# Nanobody substitutions against an ABM domain-containing protein

The target was an ABM domain-containing protein.

Target sequence: MTTGTTTTVELTRFKVPADRADELLQARPAMIADFRADREGFLDAQLIRVDDETWLDVVWWRSSEDFAASREKGANLPGIKAFFAPIAELVSAEEGVTSDHIPGREISPPPVR

Starting nanobody, numbered sequentially along the chain: EVQLVESGGGLVQPGGSLRLSCAASGFDFKLYHMSWVRQAPGKGLEWVAVIDPLIPETDYVDSVKGRFTISRDNAKKSLYLQMNSLRAEDTAVYYCARLSNFENRGDVSAIDVRGQGTLVTVSS

All structures and binding effects here were predicted by a model, not measured in a lab.

## Mutant 1: F102→I

In simulations of the complex, the F102→I mutant bound less favorably than the starting nanobody. F102, in CDR3, had rested against target residues I87, A88, E89 and L90. With isoleucine, the model found no reliable binding arrangement. A short, branched side chain probably could not cover that stretch as a flat ring did.

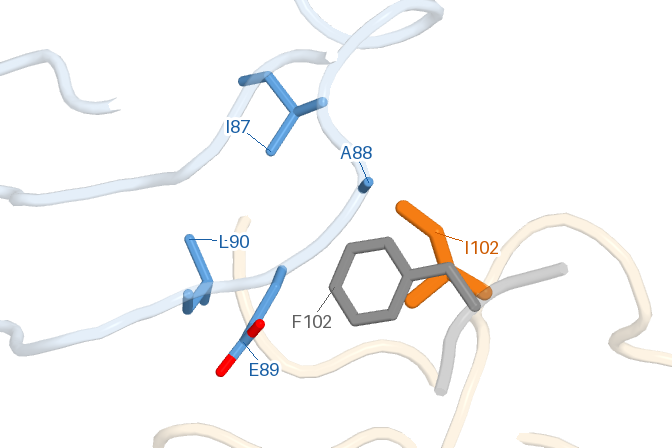
F102→I beside target I87, A88, E89 and L90, with the old side chain gray, the new one orange and the target residues blue. In every panel, a dashed line is a polar contact in that particular model; a bond that most other predictions lack is treated as absent in the text.

## Mutant 2: F102→L

Next came F102→L, which gave a looser predicted binder than the start. Leucine kept the hydrophobic character and branched farther from the backbone, but this complex was also uncertain. Hydrophobicity alone seemed insufficient along target I87 to L90, and the starting nanobody remained the current lead.

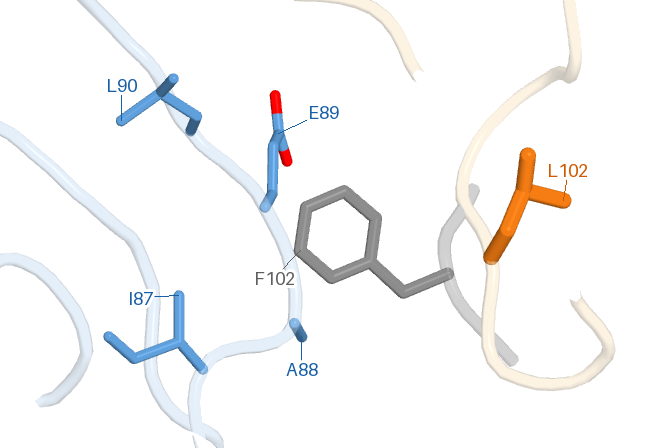
F102→L beside target I87, A88, E89 and L90.

## Mutant 3: E57→D and N101→S

The pair E57→D and N101→S amounted to a large upgrade in predicted binding. In CDR2, E57 had formed a salt bridge with target K81. D57, one methylene shorter, kept that bridge and also touched target A75. Nearby, binder L54 gained contact with target F84 and I87, and binder I55 with target I80.

Neither asparagine nor serine at CDR3 position 101 made a steady target contact. The shorter acid may have let CDR2 sit closer, but the two substitutions were not tested separately. Both were carried into the current lead.

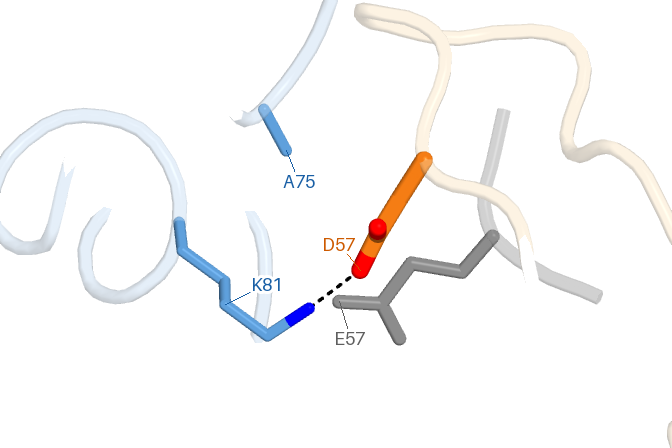
E57→D with target A75 and K81.

## Mutant 4: D57→A

With D57→A in place, predicted binding fell sharply below that of the current lead. Alanine removed the carboxylate that had paired with target K81 and shrank the side chain next to target A75. No dependable complex emerged, which suggested that the acidic group helped hold CDR2 in position.

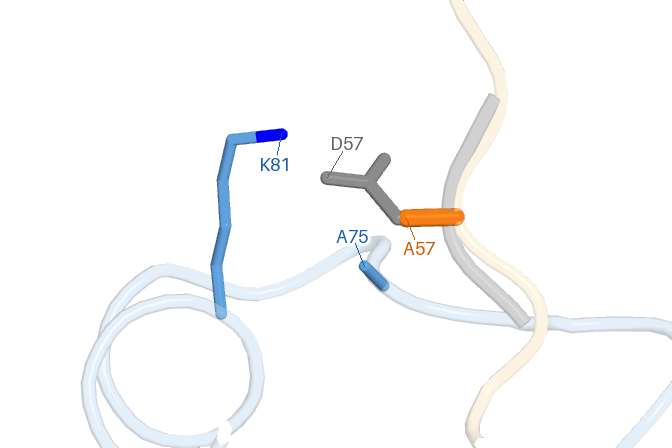
D57→A laid onto the earlier design's pose, near target A75 and K81.

## Mutant 5: I55→L

Placed in the current lead, I55→L shifted modelled binding very unfavorably. I55, in CDR2, had nestled against target G74, A75, I80 and F84. Leucine retained A75 and F84, touched K81 and made a backbone hydrogen bond with A75, but gave up G74 and I80.

Its neighbors suffered too. Binder L54 lost a backbone hydrogen bond to target R71, while binder P56 lost its contact with R71 and its backbone bond to A75. Moving the side chain's branch point apparently reseated the loop.

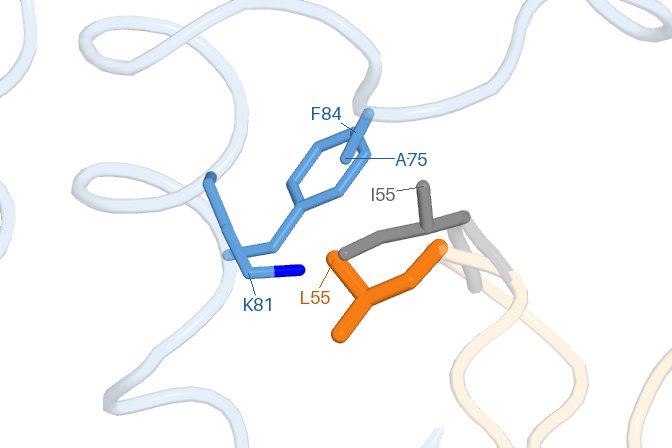
I55→L with target A75, K81 and F84, the old binder laid onto the new pose.

## Mutant 6: K30→W and L54→V

The mutant combining K30→W and L54→V was compared with the current lead, and its predicted binding was far worse. K30, in CDR1, had leaned on target A93. L54, in CDR2, had contacted target F84, I87 and L90 while its backbone bonded to R71.

The model could not place the mutant with confidence. Valine may have been too short for that hydrophobic surface, or tryptophan too bulky beside A93, but their effects could not be separated.

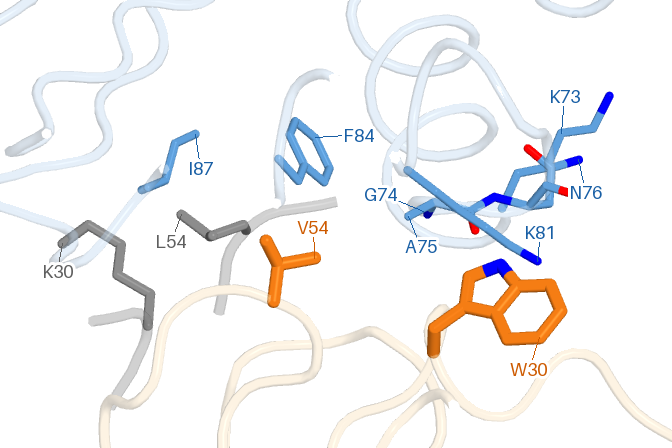
L54→V and K30→W, with target residues including G74, A75, K81, F84 and I87.

## Mutant 7: L31→V and L54→H

In simulations, the mutant with L31→V and L54→H bound much less favorably than the current lead. L31, in CDR1, had lain across target strand residues L90, S92 and A93, and binder L54 had also touched L90. The new arrangement was too uncertain to read. Valine shortened one leucine and histidine put a polar ring in place of the other, so either could have spoiled the packing around L90.

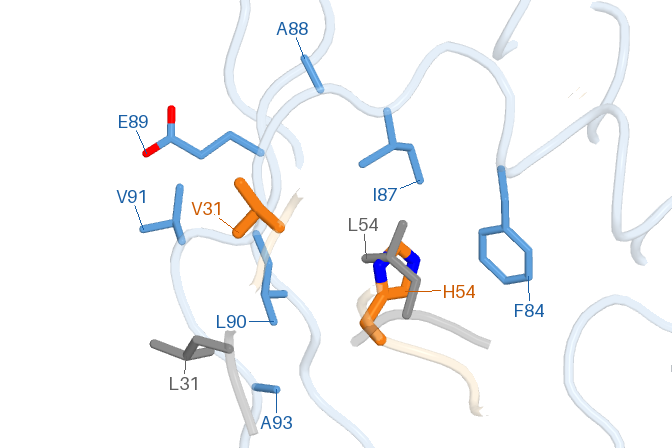
L54→H and L31→V, with target residues including F84, I87, L90 and A93.

## Mutant 8: P53→A

The substitution under test was P53→A, and the result was a much tighter predicted binder than the current lead. P53, in CDR2, had pressed against target L90, which alanine only grazed. Binder L54 picked up packing with target R71 and A93, while losing F84, I87 and its backbone hydrogen bond to R71. Binder P56 gained contact with target E72.

This exchange of contacts did not clearly explain so large a gain. Removing proline's backbone constraint may have let the loop settle more comfortably. A53 joined D57 and S101 in the current lead.

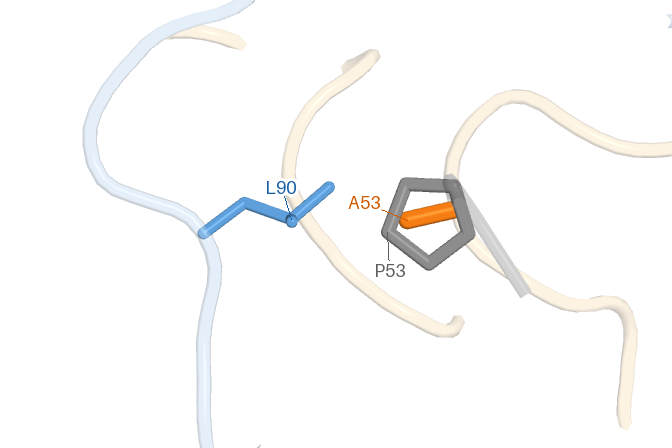
P53→A beside target L90.

## Mutant 9: S101→Y

S101→Y was a major downgrade to computed binding. In the current lead, this CDR3 serine now formed a hydrogen bond to the backbone of target A88. The tyrosine mutant gave no trustworthy complex. Tyrosine also has a hydroxyl, but carries it at the far end of a large ring, which probably could not fit where serine approached the strand.

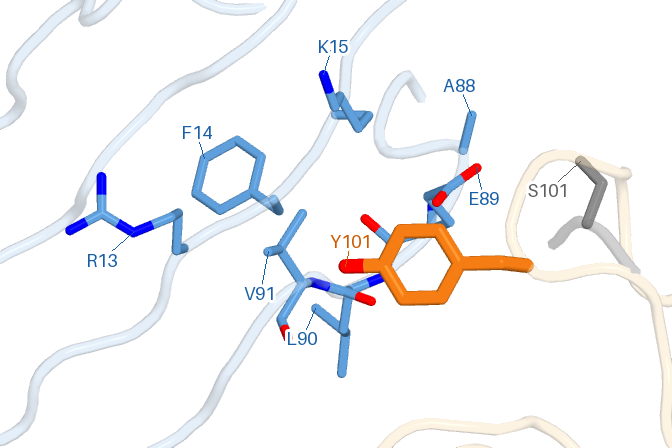
S101→Y laid onto the earlier design's pose, with target R13 to K15 and A88 to V91.

## Mutant 10: F102→Y

Once F102→Y was introduced, predicted binding dropped far below that of the current lead. Tyrosine preserved the packing along target I87 to L90 and the backbone hydrogen bond with A88, and even added a hydrogen bond to the L90 backbone.

The losses appeared in CDR2. Although binder I55 gained contact with target A75, L54 lost target A93, P56 lost target E72, and D57 lost its hydrogen bond to the A75 backbone. Accommodating the extra hydroxyl may have shifted the nanobody, buying a local bond at another loop's expense.

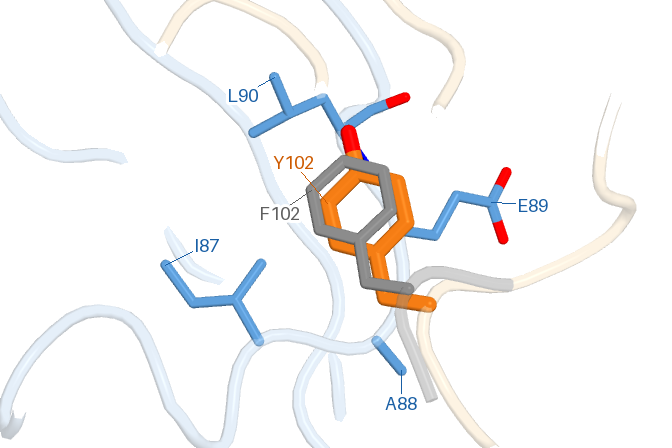
F102→Y with target I87, A88, E89 and L90.

## Mutant 11: I55→W

I55→W, when added to the current lead, moved predicted binding in an unfavorable direction. Isoleucine had contacted target G74 and F84. Tryptophan kept both and also reached target R71, so the contacts alone did not account for the decline. The large indole may have fitted this part of CDR2 less comfortably than compact isoleucine.

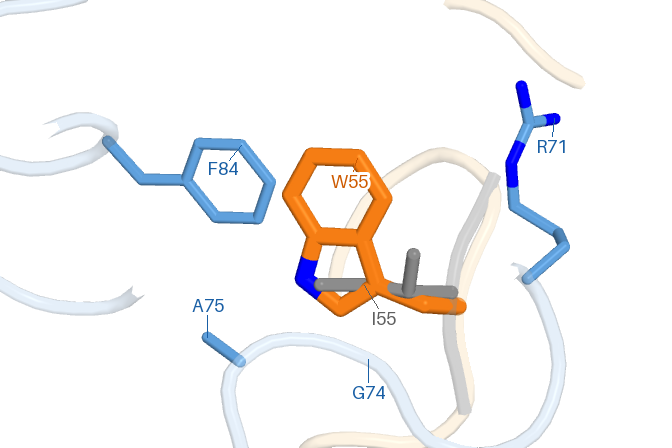
I55→W with target R71, G74, A75 and F84.

## Mutant 12: D57→I

Weighed against the current lead, the D57→I mutant was predicted to bind far worse. At this stage D57 sat against target loop residues G74 and A75 and hydrogen-bonded to the A75 backbone. Isoleucine's side chain could offer no such bond, and the model did not settle on a binding mode. As with alanine, the likely problem was losing a polar partner for the target.

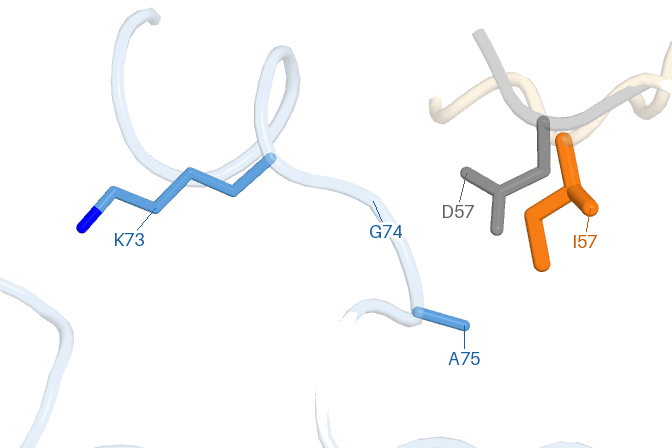
D57→I laid onto the earlier design's pose, beside target K73, G74 and A75.

## Mutant 13: L31→F and P56→S

Simulated with the target, the mutant carrying L31→F and P56→S bound far less favorably than the current lead. Binder L31 had covered target L90, S92 and A93, and P56 had met E72 in a target helix. No reliable contacts could be assigned afterward. Phenylalanine might have crowded the strand, or serine might have loosened CDR2, but the pairing left the cause open.

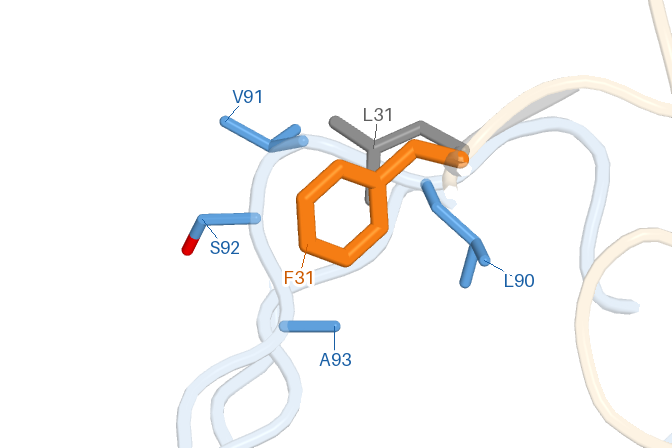
L31→F laid onto the earlier design's pose, with target L90, V91, S92 and A93.

## Mutant 14: L31→M

Here L31→M was evaluated alone, and it yielded a much looser predicted binder than the current lead. Leucine's packing on target L90, S92 and A93 gave way to an uncertain complex. Methionine is hydrophobic and similar in size, but unbranched and more flexible, which suggested that this surface favored leucine's particular shape.

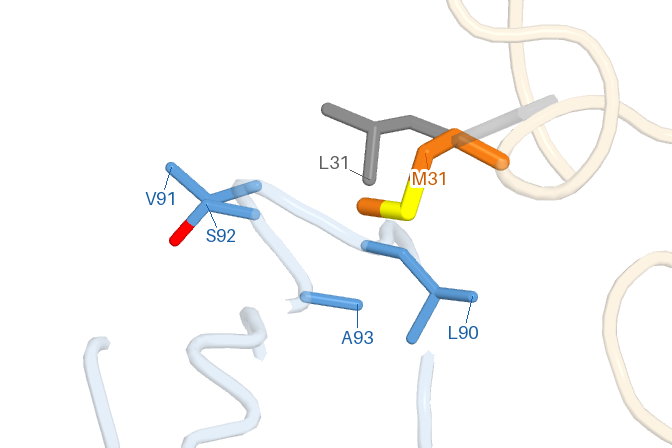
L31→M beside target L90, V91, S92 and A93.

## Mutant 15: K30→D and L31→I

Together, K30→D and L31→I were a steep downgrade in expected binding from the current lead. Both original CDR1 residues had touched target A93, with L31 also reaching L90 and S92. The mutant had no convincing placement. Aspartate shortened position 30 and reversed its charge, while isoleucine moved the branch at position 31. Either could have disturbed the fit, and K30 had shown no salt bridge that would single out charge.

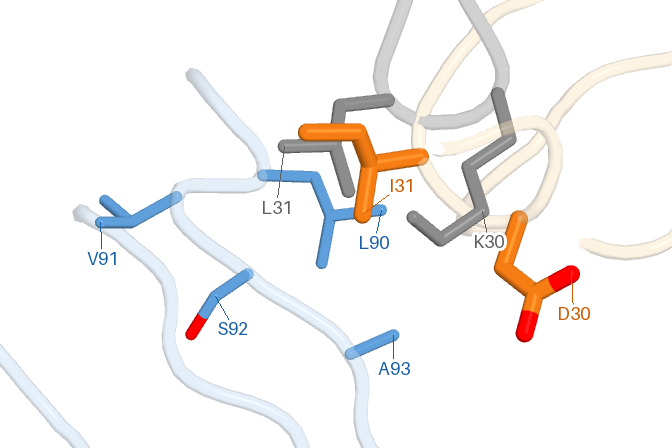
L31→I and K30→D with target L90, V91, S92 and A93.

## Mutant 16: K30→L and D57→E

With K30→L and D57→E in place, modelled binding fell far below that of the current lead. L30 scarcely reached target A93, where lysine had packed. E57 kept the hydrogen bond to the target A75 backbone but lost aspartate's packing on G74 and A75. Binder I55 gained contact with target R71, while S101 lost its bond to target A88.

The result was consistent with a preference for the shorter acid, as in mutant 3, though again a second substitution prevented a clean comparison.

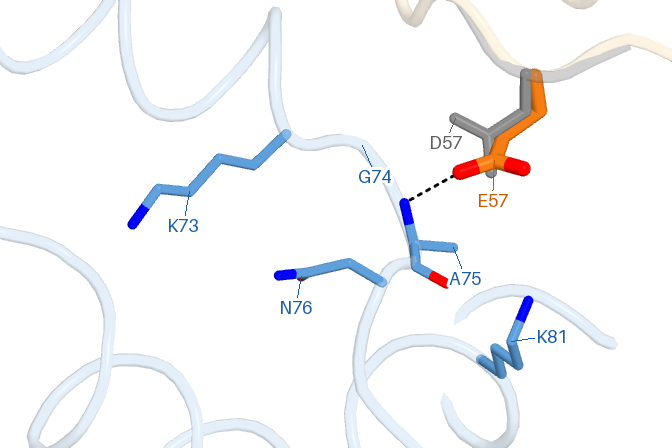
D57→E with target K73, G74, A75, N76 and K81.

## The resulting design: P53→A, E57→D and N101→S

The best design overall was mutant 8, which carried P53→A, E57→D and N101→S. It was predicted to bind far better than the start, and its interface was modelled with confidence.

Final sequence: EVQLVESGGGLVQPGGSLRLSCAASGFDFKLYHMSWVRQAPGKGLEWVAVIDALIPDTDYVDSVKGRFTISRDNAKKSLYLQMNSLRAEDTAVYYCARLSSFENRGDVSAIDVRGQGTLVTVSS

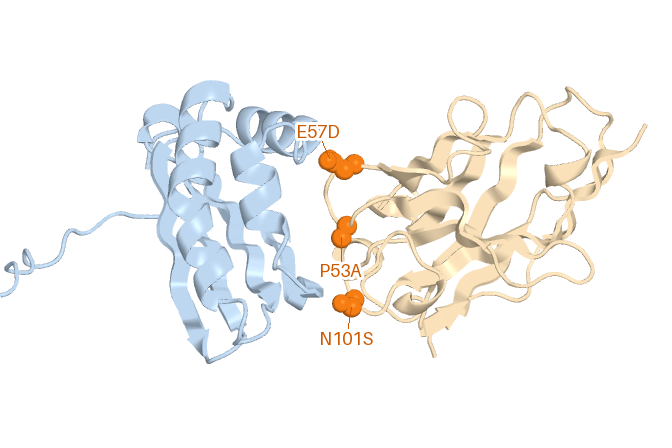
The whole final complex, with the target pale blue, the binder pale orange and the side chains that differ from the start as orange spheres.

## What the predictions favored

Along target I87 to A93, the predictions favored closely fitted hydrophobic side chains: phenylalanine at binder position 102 and leucine at 31. Serine at 101 supplied a hydrogen bond to the target A88 backbone. Binder K30 and L54 also packed along this stretch, although they were changed only in double mutants, so their individual requirements were less certain.

Around target R71 to A75 and F84, the preferred CDR2 had isoleucine at 55 and a short acid, aspartate, at 57. Alanine was much better than proline at 53 despite making little contact. P56 rested on target E72 and was never replaced alone.

The predictions argued against aliphatic residues or tyrosine at binder position 102, methionine at 31, leucine or tryptophan at 55, nonpolar residues at 57 and tyrosine at 101. They favored a shape that kept all three CDRs seated together over an extra contact or hydrogen bond at any one position.